# A minibinder against a bacterial alpha/beta hydrolase

The target was an alpha/beta hydrolase from Alphaproteobacteria, and the binder a 73-residue miniprotein.

Target sequence: MSEASLEERETFRVSRKVPLDAGQTPADFAPAVVEVLAGPNASDAVKEQLFRSMAAIPSATYRDALVCFTNPSERFDFSRLTMPVLMMTGEHDRLASPSEIRGVAGRILDQAFRPDIRYETIADAGHVCNVEQPAAYSRILLDFLRKLPR

Starting binder: MRLEDFLDDPDAVVVGLMDFEAFLIVFANQPGRLERFTLPSGRRAYVYIDEDGNEFLLVPDGDEIFIIFRRRS

Folding the sequences together gives this model.
Amino acid sequence: MSEASLEERETFRVSRKVPLDAGQTPADFAPAVVEVLAGPNASDAVKEQLFRSMAAIPSATYRDALVCFTNPSERFDFSRLTMPVLMMTGEHDRLASPSEIRGVAGRILDQAFRPDIRYETIADAGHVCNVEQPAAYSRILLDFLRKLPR
Amino acid sequence: MRLEDFLDDPDAVVVGLMDFEAFLIVFANQPGRLERFTLPSGRRAYVYIDEDGNEFLLVPDGDEIFIIFRRRS
């Protein structure tokens, strides 16, 4: 997803907008979304949590986010990144895989002024790794924050 | 709230990327506050402020979301 073409992004936007215009809601998308987000060992409780959270999103909120986050023509200027970067990804992430996130980190290294980047893979997690592996996610984040210069 | 407030903050960190549907699952229905604002480019972004006052700025990059985290004292 991080390396998706302009055509792929437009195809995705249409694939969501057309059903919404026909009266579908985020609840109708939830089974497919959870299938992609959840890691292979996610518990039934985690999957149910992801489903219910997705299904509860108001359609107006979902439409706004769709417009906001699928505008394909502009990329964030990585030269603006002067702060430390922690790139975390789940081992089984199907949307922002470890190899894709390493590629993003490489672009930041090339473009940012004096980049300070750390990369971490969270074992046995999919895309929503803070939900699937909350203890590991929190430990890595807090360890990273503790080591920043003051 | 402005993007520059995060980019110039020495305590801010980038903490990853997220798909927008995952963003909504994690942030849109949580007990903290989700606030919308306009970036200088005219694009929209969100900031999520948790119950402890920690801030997660959600910045679009194409169809992905950068998360910039700032812990509030």

All structures and outcomes here came from computation, not measurement.

In the starting design, the binder's first strand paired with the target through backbone hydrogen bonds from V14 and G16 to target P84 and L86. Its second helix set F20, L24 and I25 against a largely nonpolar helical surface, while its E21 formed a salt bridge with target R16. The later strands covered target D64, C68, F69 and F76. Each step mutated the current lead, which was at first this design.

## Step 1: D61S

Binder D61, in strand 4, formed a salt bridge with target R75, packed on F76 and hydrogen-bonded to its backbone. With D61S introduced, predicted affinity held about steady, and the lead stayed. Serine gave up the salt bridge but kept both interactions with F76, suggesting that the charge was dispensable.

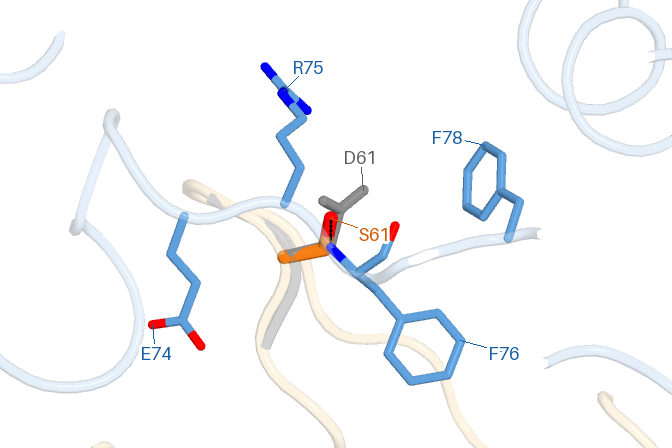
D61S near target E74, R75, F76 and F78, with the old side chain gray, the new one orange and target residues blue. The close-ups each come from a single predicted structure, whose polar contacts are dashed; the text counts only contacts that most of the models share.

## Step 2: Y46Q

Binder Y46, in strand 3, hydrogen-bonded to target D64 and lay against C68 and F69. The Y46Q variant showed better predicted binding and became the current lead. Glutamine kept the packing without the hydrogen bond, and salt bridges from binder R44 and D63 also disappeared. A slimmer side chain may have fitted more easily, but the contacts did not explain the gain.

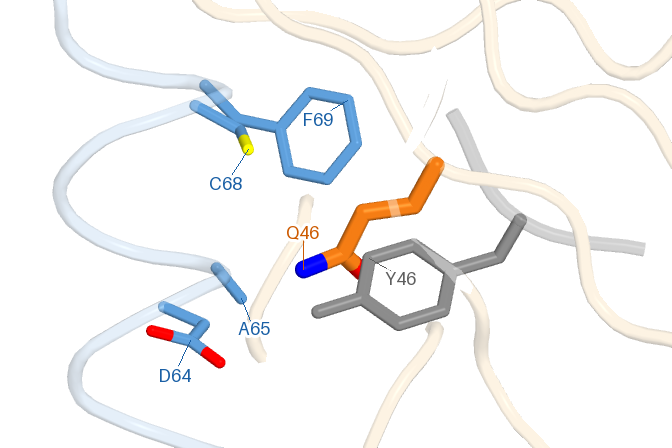
Y46Q beside target D64, A65, C68 and F69.

## Step 3: R44K

Binder R44, also in strand 3, now only grazed target V67 and C68. R44K was a predicted loss for binding and was dropped. Lysine packed on C68, but binder E4 lost a salt bridge to target R80, and binder F20 lost touch with target T70. The cost may have come from these distant shifts.

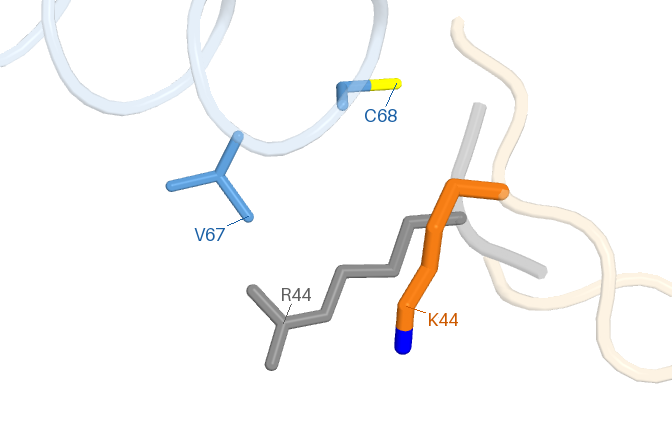
R44K beside target V67 and C68.

## Step 4: F20Y

Binder F20, in helix 2, sat among target F12, Y62, A65, L66, F69 and T70. F20Y was predicted to be strongly unfavorable for binding and was rejected. Tyrosine hydrogen-bonded to Y62 but no longer packed on F12. Burying a hydroxyl in this mostly nonpolar pocket probably cost more than the new bond repaid.

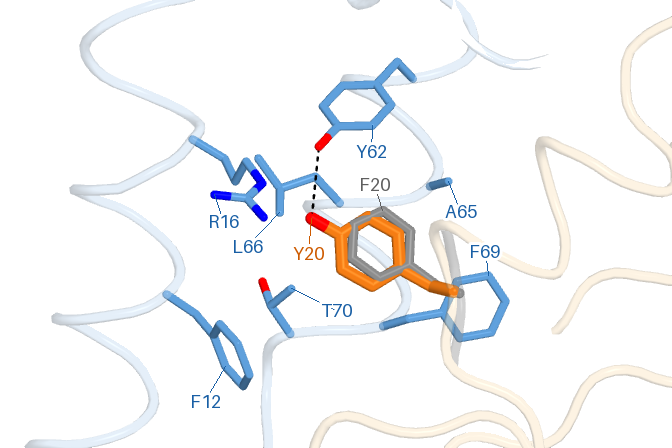
F20Y among target F12, R16, Y62, A65, L66, F69 and T70.

## Step 5: L3E

Binder L3, in helix 1, made only glancing contact with target F76. With L3E introduced, predicted affinity fell sharply, and the lead was retained. The new glutamate paired with target R80 while binder E4 lost its own bridge to that arginine. One ion pair thus replaced another, at the price of a leucine that may have supported the binder's fold.

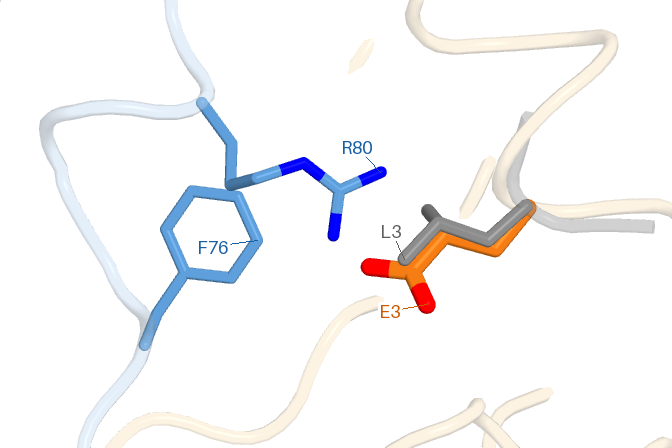
L3E near target F76 and R80.

## Step 6: D19P and I65M

Binder D19, in the loop before helix 2, touched target L95 and H127 and made a backbone hydrogen bond to H127. Binder I65, in strand 5, rested on target F69. The double variant showed far poorer predicted binding and was discarded. It could not be placed on the target with confidence. Proline lacks an amide hydrogen and may have disrupted the bond to H127, but neither mutation was tested alone.

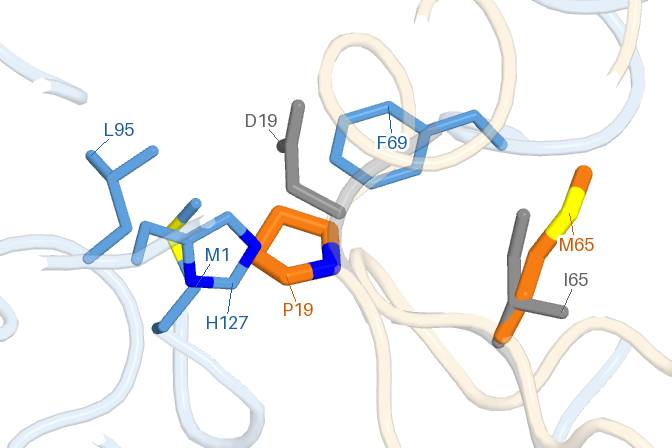
D19P and I65M with target M1, F69, L95 and H127.

## Step 7: S41V

Binder S41, in a loop, hydrogen-bonded to target E74. S41V was a large predicted loss for binding and was not kept. Valine found no stable partner, and binder Q46 came away from target C68 and F69. The serine hydroxyl, which valine lacks, may have held this loop and the following strand in place.

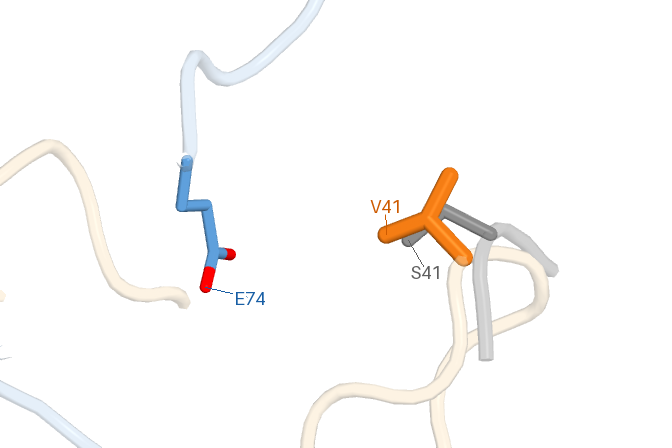
S41V near target E74.

## Step 8: F6M

Binder F6, in helix 1, scarcely reached target M83. F6M was computed to be highly unfavorable for binding, so the lead stood. Methionine made no lasting target contact, and small shifts elsewhere did not account for so large an effect. The aromatic ring may have mattered chiefly to the binder's own packing.

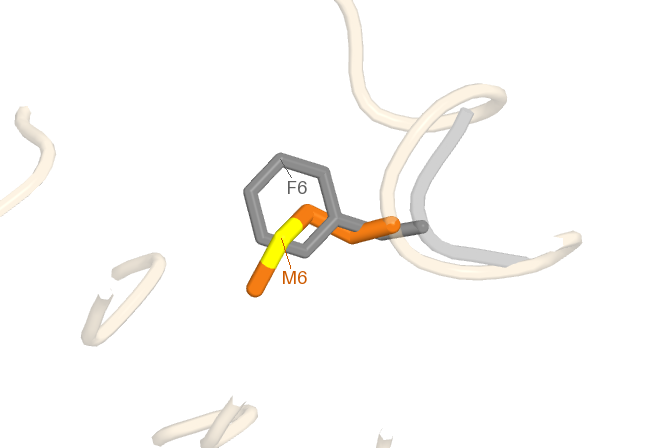
F6M, with no target residue close enough to be drawn.

## Step 9: F20Y and I65T

Binder F20 filled its nonpolar pocket, and binder I65 lay against target F69, a pocket residue. With F20Y and I65T introduced, modelled affinity fell, and the pair was set aside. Tyrosine lost the packing on target A65 and T70, threonine made no steady contact, and binder P60 left target F69. Both mutations added polarity near a hydrophobic patch, a plausible cause, although the loss was milder than with F20Y alone.

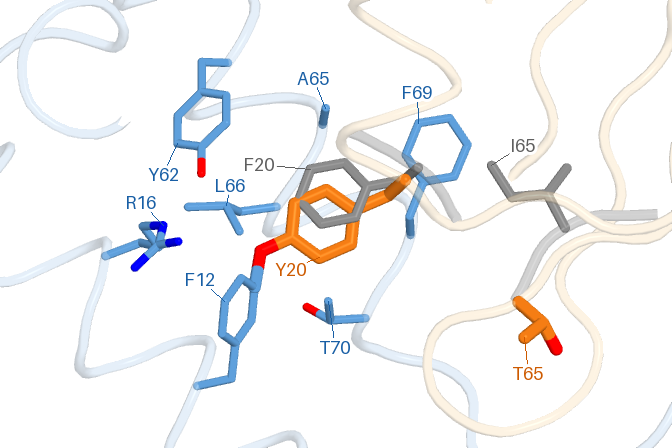
F20Y and I65T with target F12, R16, Y62, A65, L66, F69 and T70.

## Step 10: A12T

Binder A12, in the loop before strand 1, brushed target M83 and P84. The A12T variant showed essentially unchanged predicted binding and was not adopted. Threonine still only skimmed M83, as might be expected of a peripheral position with room to spare.

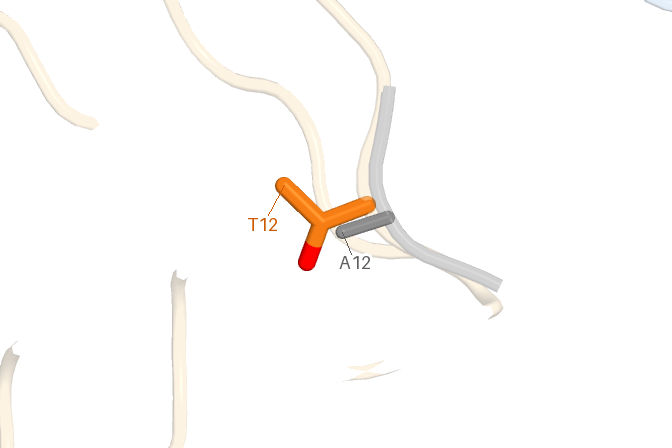
A12T, with no target residue near enough to appear.

## Step 11: E64Q and F66L

In strand 5, binder E64 lightly touched target M1, S2, L95 and A96, while binder F66 packed on target F78 and M87. Together, E64Q and F66L were a predicted gain for binding, and both entered the current lead. Glutamine hydrogen-bonded to the backbone of target L95, and leucine settled on target F76. A neutral amide can donate to a backbone carbonyl where a carboxylate cannot, and leucine may have fitted better, but their contributions were not separated.

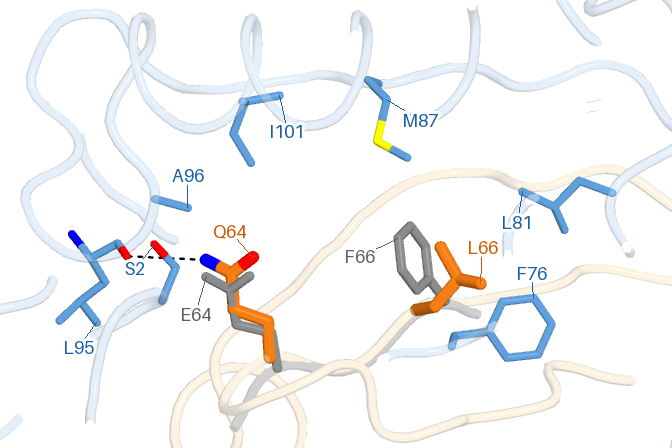
E64Q and F66L with target S2, F76, L81, M87, L95, A96 and I101.

## Step 12: E21M and F69V

Binder E21, in helix 2, formed a salt bridge with target R16, hydrogen-bonded to Y62 and packed on V33, M54 and Y62. Binder F69, in strand 5, just reached target L145. The combination was predicted to be unfavorable for binding and was dropped. Methionine retained only the contact with V33, and valine had no steady partner. Losing glutamate's polar bonds was a likely cause, though F69V may have shared the blame.

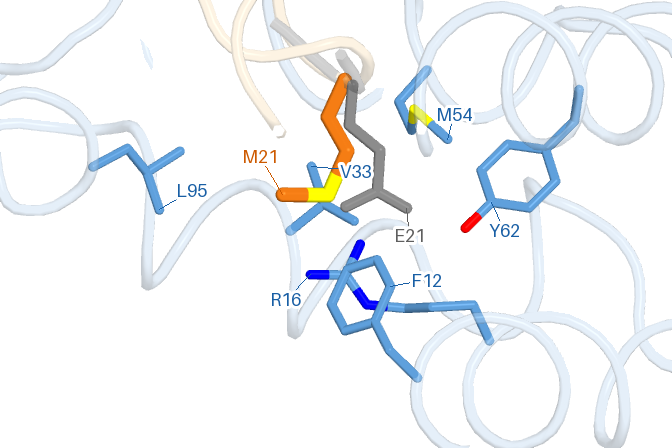
E21M among target F12, R16, V33, M54, Y62 and L95.

## Step 13: D61Y

Binder D61 still paired with target R75, bonded to the F76 backbone and packed on F76 and F78. With D61Y introduced, predicted affinity dropped steeply, and the lead was unchanged. Tyrosine reached target S2 and E3 but abandoned F76, and binder Q46 lost its packing. Since serine had been tolerated without the salt bridge, the ring's bulk and the missing bond to F76 were the likelier problems.

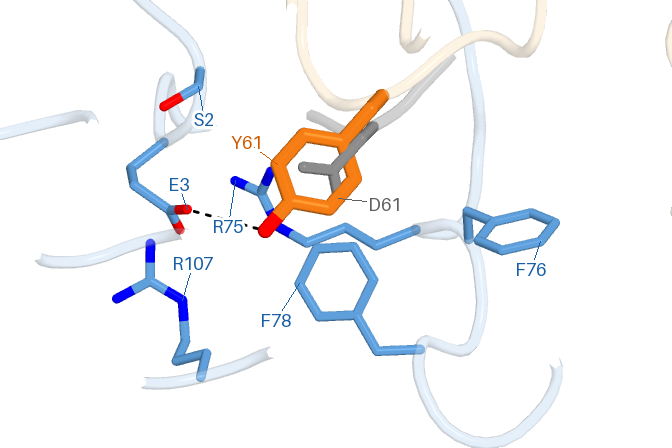
D61Y with target S2, E3, R75, F76, F78 and R107.

## Step 14: D11Y

Binder D11, in the loop before strand 1, lay at the fringe of target P149 and R150. The D11Y variant showed about the same computed binding and was not carried forward. Tyrosine packed on R150, but a contact with the target's last residue, probably a mobile one, seemed to be worth little.

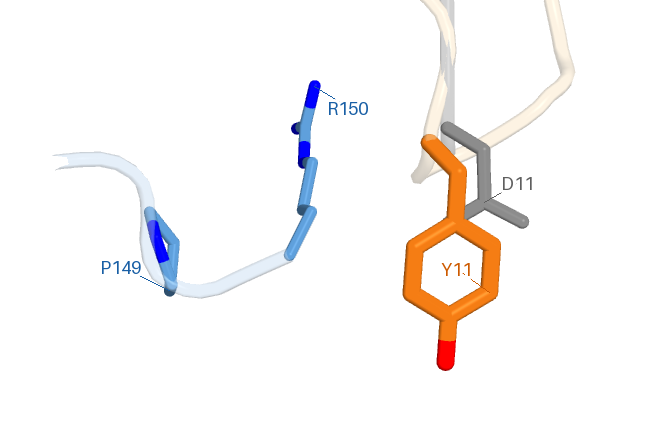
D11Y near target P149 and R150.

## Step 15: V14P and F20Y

Binder V14 packed on target M83 and V85 and made backbone bonds to P84 and L86, while binder F20 occupied its pocket. V14P with F20Y was a large predicted loss for binding and was rejected. Proline could not donate a bond to P84, and the pairing rearranged, with binder V15 bonding to target L86 and M88. Tyrosine again bonded to target Y62. F20Y had been costly by itself, so the proline's share remained uncertain.

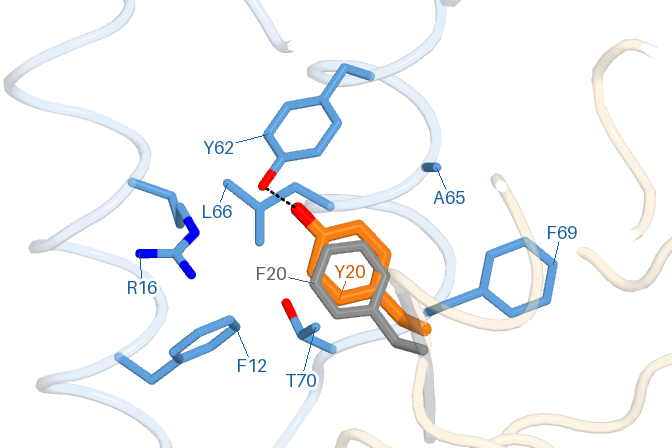
F20Y in the pocket of target F12, R16, Y62, A65, L66, F69 and T70.

## Step 16: L17P

Binder L17, in the loop just after strand 1, packed on target M87 and V104. L17P was predicted to be favorable for binding and joined the current lead. Proline lay against target M87 and I101, binder G16 gained a backbone bond to target M88, and binder L66 reached M87. The rigid ring probably held the end of the strand in a shape that extended the pairing.

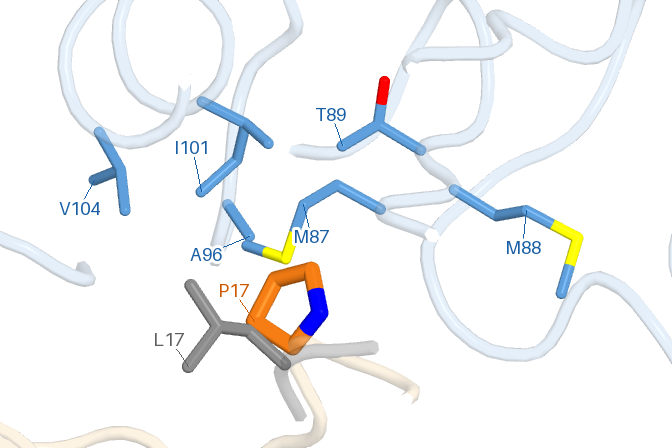
L17P with target M87, M88, T89, A96, I101 and V104.

## Step 17: V13F and D63N

Binder V13, in strand 1, packed on target P84, F144 and L148. Binder D63, in a loop, touched target M1, S2, A4 and R9 and bonded to the S2 backbone. With V13F and D63N introduced, predicted affinity barely moved, and neither was kept. Phenylalanine added target L145, while asparagine retained only the packing on S2 and A4. The changes may have offset each other, or both may have mattered little.

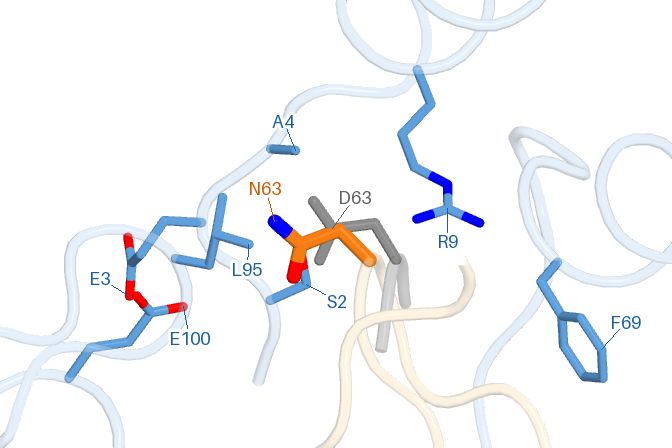
D63N with target S2, E3, A4, R9, F69, L95 and E100.

## Step 18: F20L and L66F

Binder F20 remained in its pocket, and binder L66 packed on target F76 and M87. The variant carrying F20L and L66F showed much poorer predicted binding and was discarded. Leucine at position 20 no longer reached target F12, Y62 or T70, while the restored phenylalanine at 66 traded target F76 for V104. An underfilled pocket was a plausible cause, but the reversal at 66 may also have contributed.

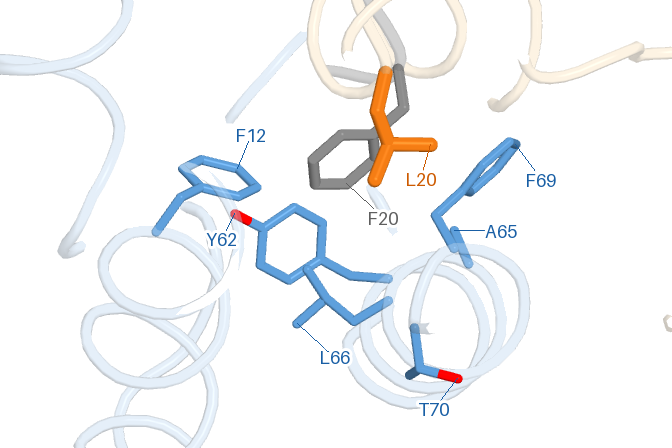
F20L among target F12, Y62, A65, L66, F69 and T70.

## The final design

The best design was the lead from step 16, carrying L17P, Y46Q, E64Q and F66L. Its interface was modelled with confidence, and its predicted binding was far better than that of the start.

Final binder: MRLEDFLDDPDAVVVGPMDFEAFLIVFANQPGRLERFTLPSGRRAQVYIDEDGNEFLLVPDGDQILIIFRRRS

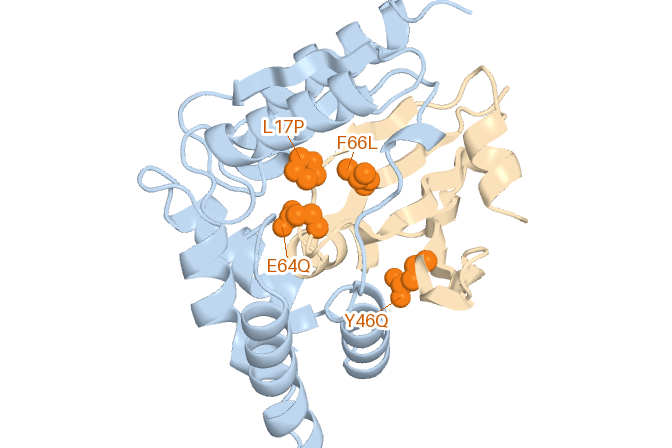
The whole final complex, with the target pale blue, the binder pale orange and side chains that differ from the start as orange spheres.

## What the target wants from a binder

The predictions favored a strand paired with target P84, L86 and M88, with backbone donors intact at binder 14 and 16 and proline just beyond, at 17. They also favored a helix placing phenylalanine at binder 20 in the pocket around target Y62 and F69. Every variant with tyrosine or leucine there fared worse. Beside it, the lead kept glutamate at 21 for target R16 and Y62, and nonpolar residues at 24 and 25.

Across the binder's sheet, the models preferred glutamine to tyrosine at 46, a small polar residue able to bond to the target F76 backbone at 61, and glutamine at 64 combined with leucine at 66. Serine at 41 and arginine at 44 were best left alone.

The changes to avoid, by these predictions, were added polarity around target F69, bulk at binder 61, and replacement of binder L3 or F6, which mattered despite hardly touching the target. Extra contacts at the rim brought no predicted benefit.